Side-chain substitutions in a minibinder against a thioredoxin family protein

The starting design was an 88-residue helical minibinder, modelled against a thioredoxin family protein from Gemmatimonadota. Its third helix lay across a largely helical, arginine-rich surface of the target, with its second helix alongside. All structures and binding effects described here were computed, and none was measured.

Target sequence: MLDWGNMRDRFESGLTFQEMLSTVRKNEELWTAVYDRATVPDSLVEAVESLGGPWHLLALSEDWCGDAVNLLPVLERLAERAGNLDLRILSRDDNPDLMDAYLTGGTSRSIPVVILLDGDFEEQDWWGPRPSPLQHWVRGEGLSLESPERYRHIRRYYARDKGRTFLTEIVDMIAGAYDGQAVTSR

Starting design: MSVREELISLNKEFLKYFKEGDLENAAKVDQKIANLVRDNGITEGIDDADEGLLYFVQSYLLDGGKVDESTKEWVISKVEEYVKFLES

Predicted complex (target, then binder):
């Protein structure tokens, strides 16, 4: 865990989602298409709004990432609707120190990474790089497939799931942080 | 023309181009559908069609403009079901 102090400055150096969209060079049309289509269940908005806050989500991503393009636009729609949540995005490749603190399986620089910060910008938890059922499949059955076929399966998963499992996992992570604060408040 | 009537028209136009194999024009119509949905906050009955359209867009944009034969009937079915929903 990086802890040279509070993560406020790092969060504030990140791009808003709309600023990030203006810089995208790869997958431009898909980033826009997922964002334009993203819907967020009212129940998830209500759930996150019931969990205190404010909460700050700091994502590590790259425009070429086929997982990020299906997930971060949906997270932005949740952040737009929830009054206690915001999102900032940093490049993985421009932030190797941060990326190396959030390795998948302790070894892989996999993206997206979503870092959860509380209202004082103290790190609470992190998530990445895929919804748990999909990551389980990728590490199991997906390994027996050629790379193009594996990626087509991943795209179908995202088209059907529409980021719903991802959003649920993010809200569950926030709930865990919220419950931990209640315990530690004495 | 109402938003519902425009949605019907655009989804039928998508189906026409997609069935003909005119994937470039299908993708342009899909973008018009996405804009209309976003601008009007459309959520009712759209999930299955949206799955099909998003998968088409991913396949078209990421696989070098290709959509395999196994995908076409599935996408058509999802969008046709939505048109029927809109017309009901």
């Amino acid at each position: 865990m990086l802890d040279w102090g509070n993560m406020r400055d790092r969060f504030e150096s990140g791009l808003t989602f709309q600023e990030m969209l203006s810089t995208v060079r790869k997958n431009e049309e898909l980033w826009t298409a997922v964002y334009d289509r993203a819907t967020v269940p009212d129940s998830l908005v209500e759930a996150v709004e019931s969990l205190g806050g404010p909460w700050h989500l700091l994502a590590l991503s790259e425009d070429w990432c086929g997982d990020a393009v299906n997930l971060l636009p949906v997270l932005e729609r949740l952040a737009e609707r929830a009054g206690n949540l915001d999102l900032r995005i940093l490049s993985r490749d421009d932030n190797p120190d941060l990326m190396d603190a959030y390795l998948t399986g302790g070894t892989s620089r996999s993206i997206p990474v979503v870092i959860l910060l509380d209202g004082d910008f103290e790190e609470q938890d992190w998530w990445g790089p895929r919804p748990s059922p999909l990551q389980h499949w990728v590490r199991g059955e997906g390994l027996s497939l050629e790379s193009p076929e594996r990626y087509r399966h991943i795209r179908r998963y995202y088209a059907r799931d529409k980021g719903r499992t991802f959003l649920t996992e993010i809200v569950d992570m926030i709930a865990g942080a919220y419950d931990g604060q209640a315990v530690t408040s004495r | 023309m109402s938003v519902r009537e425009e949605l019907i028209s655009l989804n039928k136009e998508f189906l026409k181009y997609f069935k003909e194999g005119d994937l470039e024009n299908a993708a342009k119509v899909d973008q018009k559908i996405a804009n209309l949905v976003r601008d009007n906050g459309i959520t009712e009955g759209i999930d299955d069609a949206d799955e099909g359209l998003l998968y088409f867009v991913q396949s078209y944009l990421l696989d070098g403009g290709k959509v395999d034969e196994s995908t076409k009937e599935w996408v058509i079915s999802k969008v046709e079901e939505y048109v029927k929903f809109l017309e009901s």

On the third helix, binder L54, Y55, L61 and L62 covered a patch formed by target L30, A159 and neighboring charged side chains, and binder Q58 hydrogen-bonded to target N70. Salt bridges joined binder D30 and D50 to target R37, binder E51 to target R160, and binder D63 to target R155. From the second helix, Q31 and R38 reached target D36. Each mutant was made from, and compared with, the working design, meaning the best sequence up to that point.

D50N + L62F left predicted binding about where it was, and was not kept. Binder N50 exchanged the salt bridge to target R37 for a hydrogen bond to that residue's backbone. F62 retained the leucine's contacts with target L30 and R155 and extended to N27. Either both substitutions were tolerated or their effects cancelled.

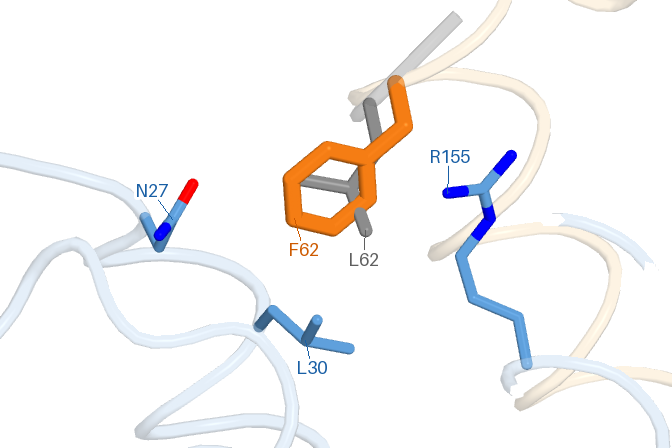
L62F is shown with the old side chain in gray, the new one in orange, and target N27, L30 and R155 in blue. Only one of the repeated predictions is pictured each time, with dashes for its possible hydrogen bonds; a bond that most other predictions lack is treated as absent in the text.

L61Y came out far ahead in the prediction and became the working design. The tyrosine lay against target E29 and L30, just as the leucine had. Elsewhere, binder V57 met target L30, binder Q58 hydrogen-bonded to the backbone of target R155, and binder D68 paired with target R152. A broad ring with a polar tip may suit this partly greasy, partly charged spot, and may have helped the rest of the binder settle.

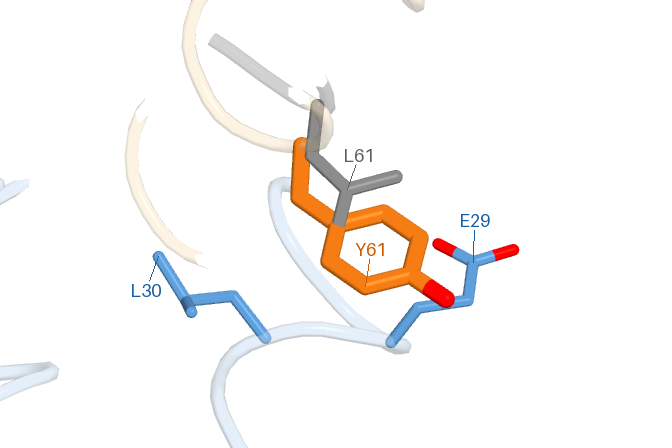
L61Y is shown beside target E29 and L30.

Y55F + W74F made no appreciable difference to the prediction, so the working design stood. F55 stayed against target R155 and R156 and also touched R152, while F74 met target R156 as the tryptophan had. The contact of binder V57 with target L30 was lost, as was the bond from binder Q58 to the target backbone. The hydroxyl at position 55 appeared dispensable.

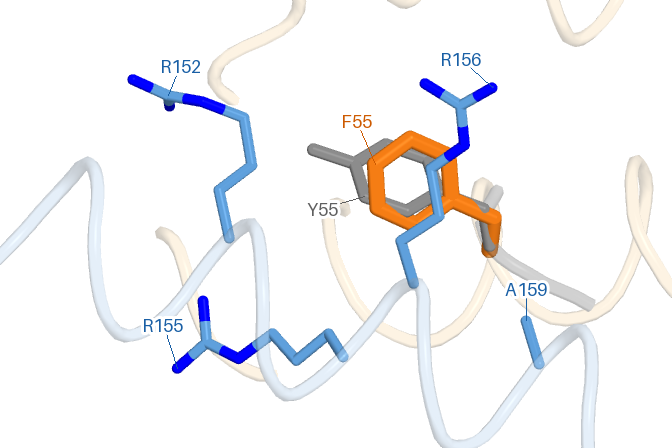
Y55F is shown with target R152, R155, R156 and A159.

V37Q + Q58F was predicted to weaken binding greatly and was dropped. Binder position 37 had no lasting contact with the target before or after. F58 reached target L30, V34, Y158 and A159, but gave up the glutamine's hydrogen bonds to target N70 and the R155 backbone. A bulky ring may fit poorly beside these polar groups, although V37Q could also have disturbed the binder's own fold.

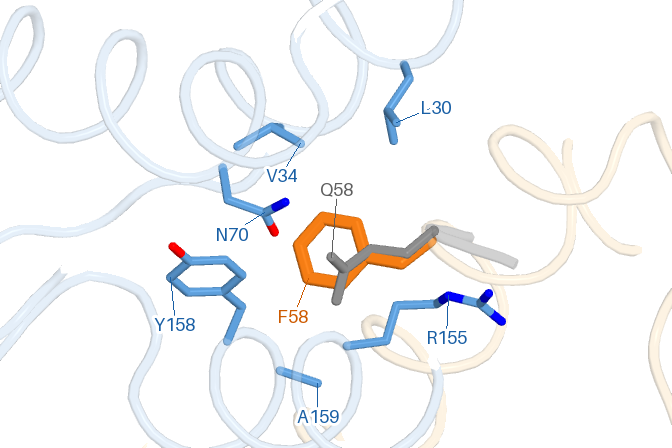
Q58F is shown among target L30, V34, N70, R155, Y158 and A159.

E51K + L62E fell far behind the working design in the prediction. K51 lost the salt bridge to target R160 and put a positive charge beside both R160 and K162. E62 gained a salt bridge to target R155 but placed a carboxylate against the hydrophobic target L30. Charge repulsion and the cost of burying a charge are both plausible causes, and this mutant did not separate them.

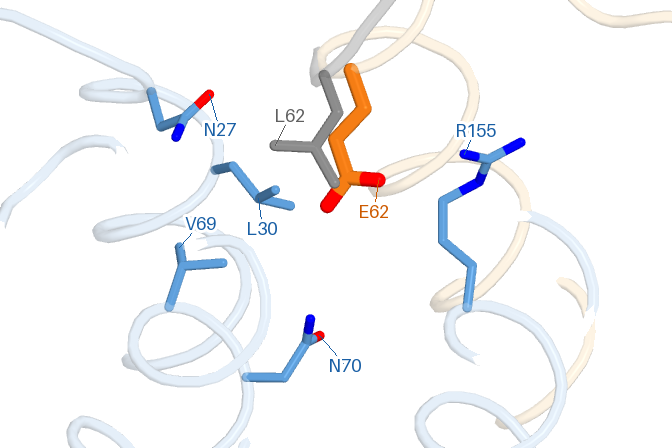
L62E is shown with target N27, L30, V69, N70 and R155.

With D48H + V57Y, predicted binding weakened, and neither substitution was retained. H48 lost the aspartate's salt bridge to target R164, and Y57 touched target A33 where the valine had touched L30. The binder also shifted on the target, and its R38 lost the salt bridge to target D36. The larger side chain may have forced the move, but the missing acid could have contributed.

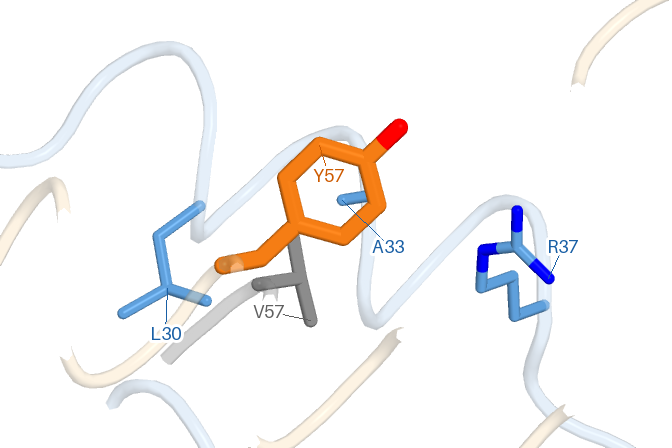
V57Y is shown near target L30, A33 and R37.

Y55D came out far behind in the prediction and was discarded. The aspartate formed a salt bridge with target R156 but no longer covered R155, and binder V57 and W74 lost touch with target L30 and R156, respectively. Arginine offers a hydrocarbon stem and a flat face as well as a charge. Covering those surfaces seems to have been worth more here than pairing the charge.

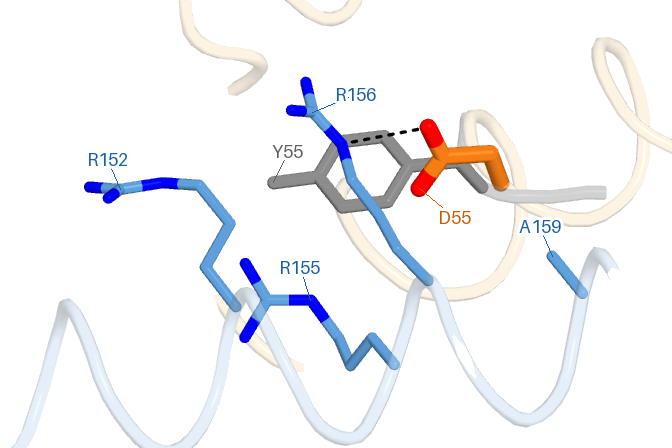
Y55D is shown alongside target R152, R155, R156 and A159.

Y55L + Q58N was predicted to strengthen binding, and both substitutions joined L61Y in the working design. L55 still rested on target R155 and R156. The shorter N58 kept the hydrogen bond to target N70, let go of the R155 backbone and touched L30, while binder L62 gained contact with target G66. The smaller pair may have allowed a closer fit, though neither can be credited alone.

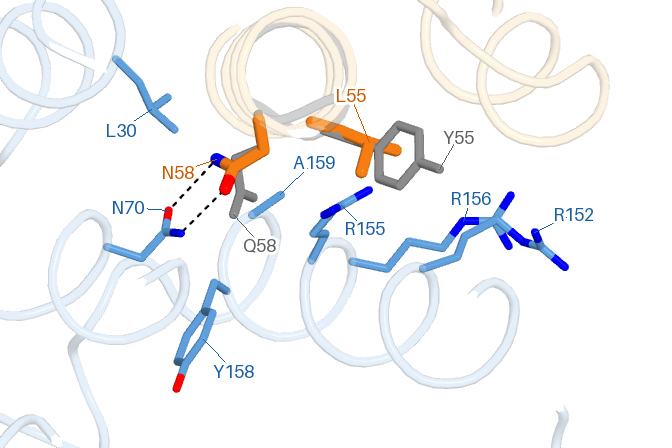
Y55L + Q58N is shown with target L30, N70, R152, R155, R156, Y158 and A159.

L55Q weakened predicted binding, so the leucine stayed. The glutamine touched the same target residues, R155 and R156, and even added a hydrogen bond to the R156 backbone. The contacts alone do not explain the loss. One possibility is that the new bond failed to repay the cost of stripping water from the amide.

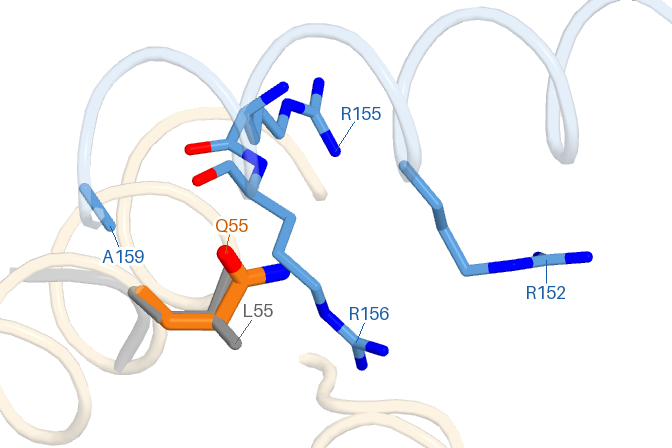
L55Q is shown beside target R152, R155, R156 and A159.

D47E came out level in the prediction and was not carried forward. Where the aspartate had only grazed target K162, the longer glutamate made a backbone hydrogen bond with it and salt bridges to target K162 and R164. Salt bridges between flexible side chains compete with water, which may be why these added so little.

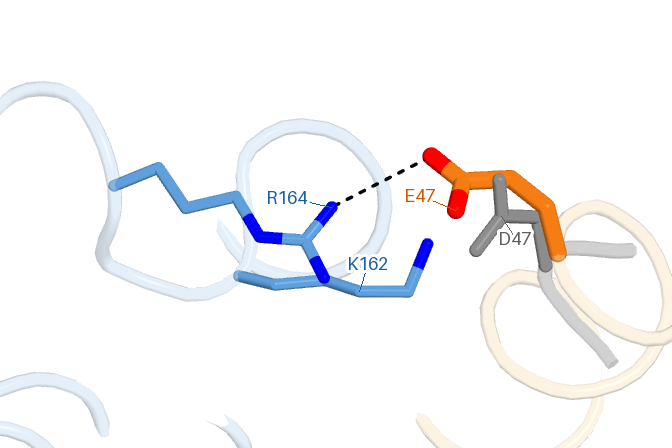
D47E is shown with target K162 and R164.

For L55Q + S70L, computed binding was essentially unchanged, and the working design remained. Q55 touched target R156 but left R155. Binder position 70, on the fourth helix, traded a backbone hydrogen bond with target R156 for a leucine contact with R152. Since L55Q alone had fallen behind on the same background, S70L may have compensated, but it was never tried by itself.

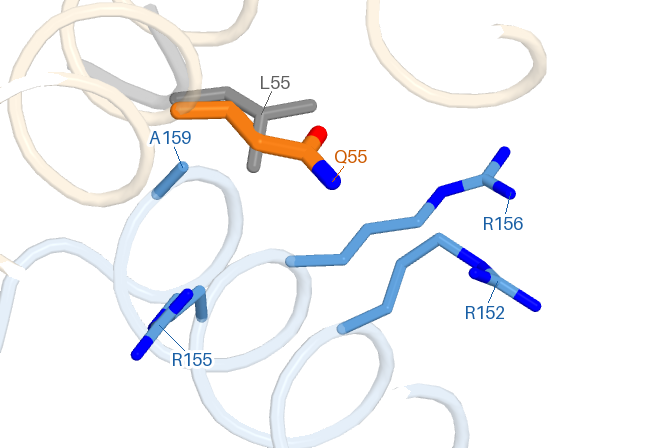
L55Q is shown among target R152, R155, R156 and A159.

I33E + L54V finished behind in the prediction and was set aside. E33 formed a salt bridge to target R37 from a position that had made no consistent contact. V54 still touched target A159 but no longer reached R37, and binder L62 parted from target G66. Shortening the leucine may have loosened the interface, or replacing the isoleucine with a charge may have unsettled the binder itself.

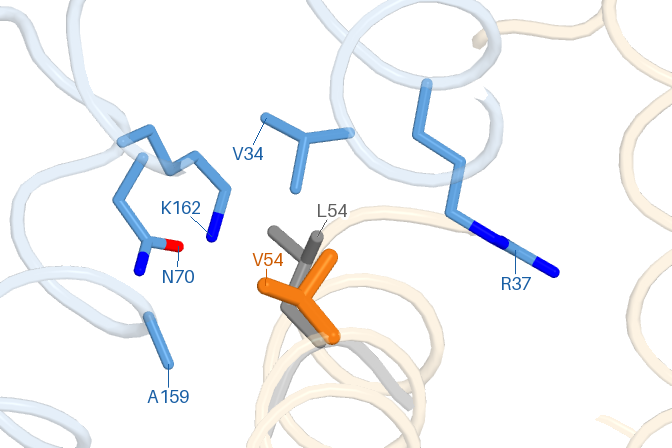
L54V is shown with target V34, R37, N70, A159 and K162.

D50W + E51L sharply weakened modelled binding and was not kept. The new side chains stayed by the same target residues, W50 against R37 and L51 against A159 and R160, but the salt bridges to both arginines disappeared. The earlier mutant containing D50N had lost its bridge without evident cost, so suspicion falls on the bulk of the tryptophan, the loss of the acid at 51, or both.

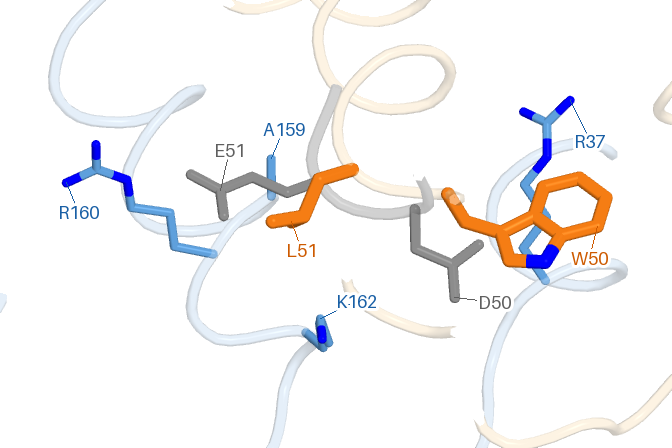
D50W + E51L is shown near target R37, A159, R160 and K162.

L53F + N58S roughly tied with the working design in the prediction and did not replace it. F53 leaned on target R37 as the leucine had. S58 remained against target L30 and R155 but lacked the hydrogen bond to N70. Unless F53 masked a loss, compact size may matter more at 58 than that particular bond.

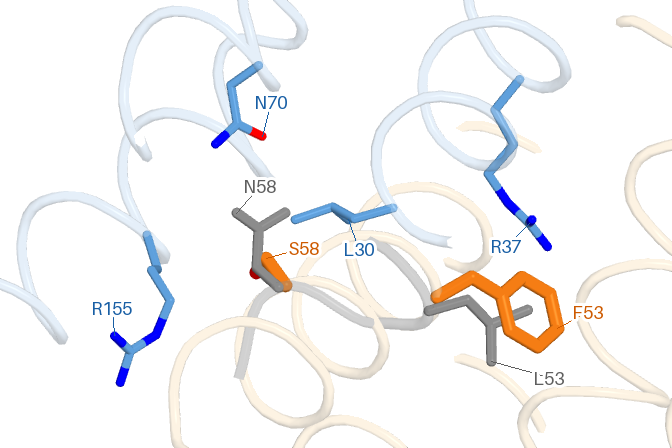
L53F + N58S is shown with target L30, R37, N70 and R155.

N35L + W74F came out ahead in the prediction, and both substitutions entered the working design. Binder position 35 only brushed target D36 before and after. F74 settled against target R156, whereas the tryptophan had by then been making only glancing contact with R156 and R160. Meanwhile, binder Q31 lost its hydrogen bond to target D36, and binder R38 approached the like-charged target R77, so the contacts explain the gain only in part. W74F had been neutral alongside Y55F, and the benefit here could reflect the changed neighbors or leucine's greater tendency than asparagine to form a helix.

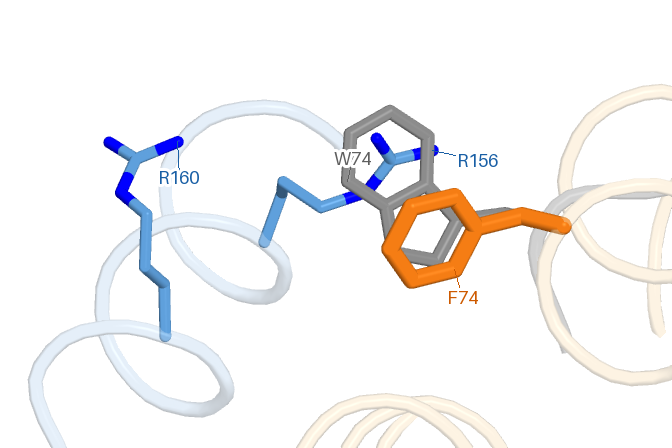
W74F is shown beside target R156 and R160.

L55Y + S59N had little effect on predicted binding and was not adopted. The restored tyrosine covered target R155 and R156 as the leucine had. N59 hydrogen-bonded to target R155, which the serine had scarcely reached, and binder E51 gained a salt bridge to target R156. Once again, added polar contacts brought no clear advantage.

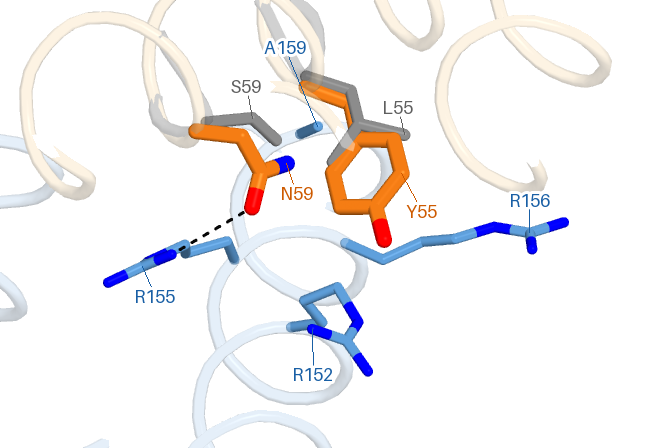
L55Y + S59N is shown with target R152, R155, R156 and A159.

L35K + L62M came out neither ahead nor behind in the prediction, leaving the working design as it was. K35 made no persistent contact, and M62 kept target L30 while losing G66 and R155. Binder R38 exchanged its salt bridge to target D36 for hydrogen bonds to the target backbone, and binder D68 lost its pairing with target R152. These gains and losses may have balanced.

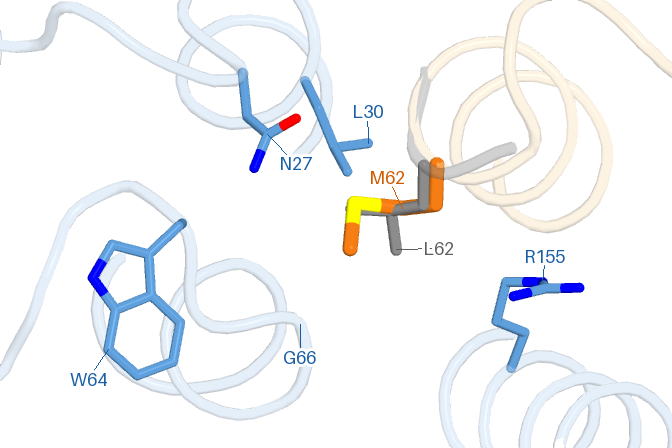
L62M is shown among target N27, L30, W64, G66 and R155.

The best design overall carried N35L + Y55L + Q58N + L61Y + W74F. It came out far ahead of the starting design in the prediction, and its interface was modelled with confidence.

Final design: MSVREELISLNKEFLKYFKEGDLENAAKVDQKIALLVRDNGITEGIDDADEGLLLFVNSYYLDGGKVDESTKEFVISKVEEYVKFLES

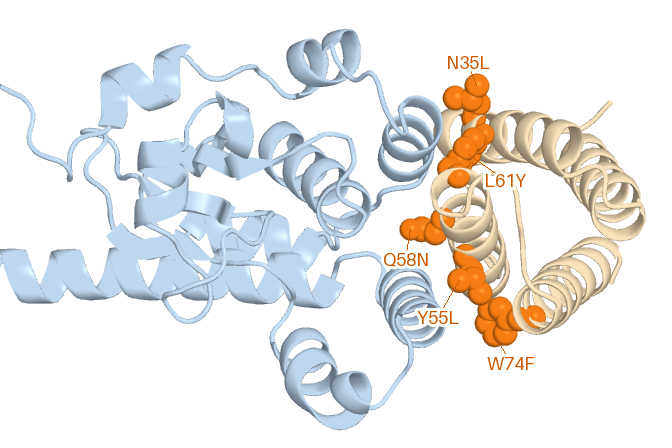
The final complex is shown with the target in pale blue, the binder in pale orange, and side chains that differ from the start as orange spheres.

Against this target, the predictions favored a binder helix that covers target L30, A159 and the nearby arginines with uncharged side chains. The clearest preference was for tyrosine over leucine at binder position 61, against target E29 and L30. Position 55 was well served by leucine or an aromatic ring over target R155 and R156, and position 58 by a compact polar residue near target N70. Leucines at 54 and 62 and phenylalanine at 74 completed the binder's surface, although the evidence for these and for 58 came from paired substitutions, and 62 also appeared to accept phenylalanine or methionine.

Around that center, the favored design kept acids facing the target's positive charges, with binder D30 and D50 at target R37, binder D63 at target R155, and binder D68 at target R152. Binder E51 also looked worth keeping near target R160, since both mutants that replaced it fell far behind, even though its salt bridge was absent from the final model. The predictions argued against aspartate at 55, and against glutamine there without a compensating change. Less directly, they disfavored large rings at 50, 57 and 58, a shorter side chain at 54, loss of the acid at 48, and new acids at 33 and 62. An extra salt bridge or hydrogen bond was not by itself enough to strengthen predicted binding, particularly when it came at the expense of hydrophobic contact.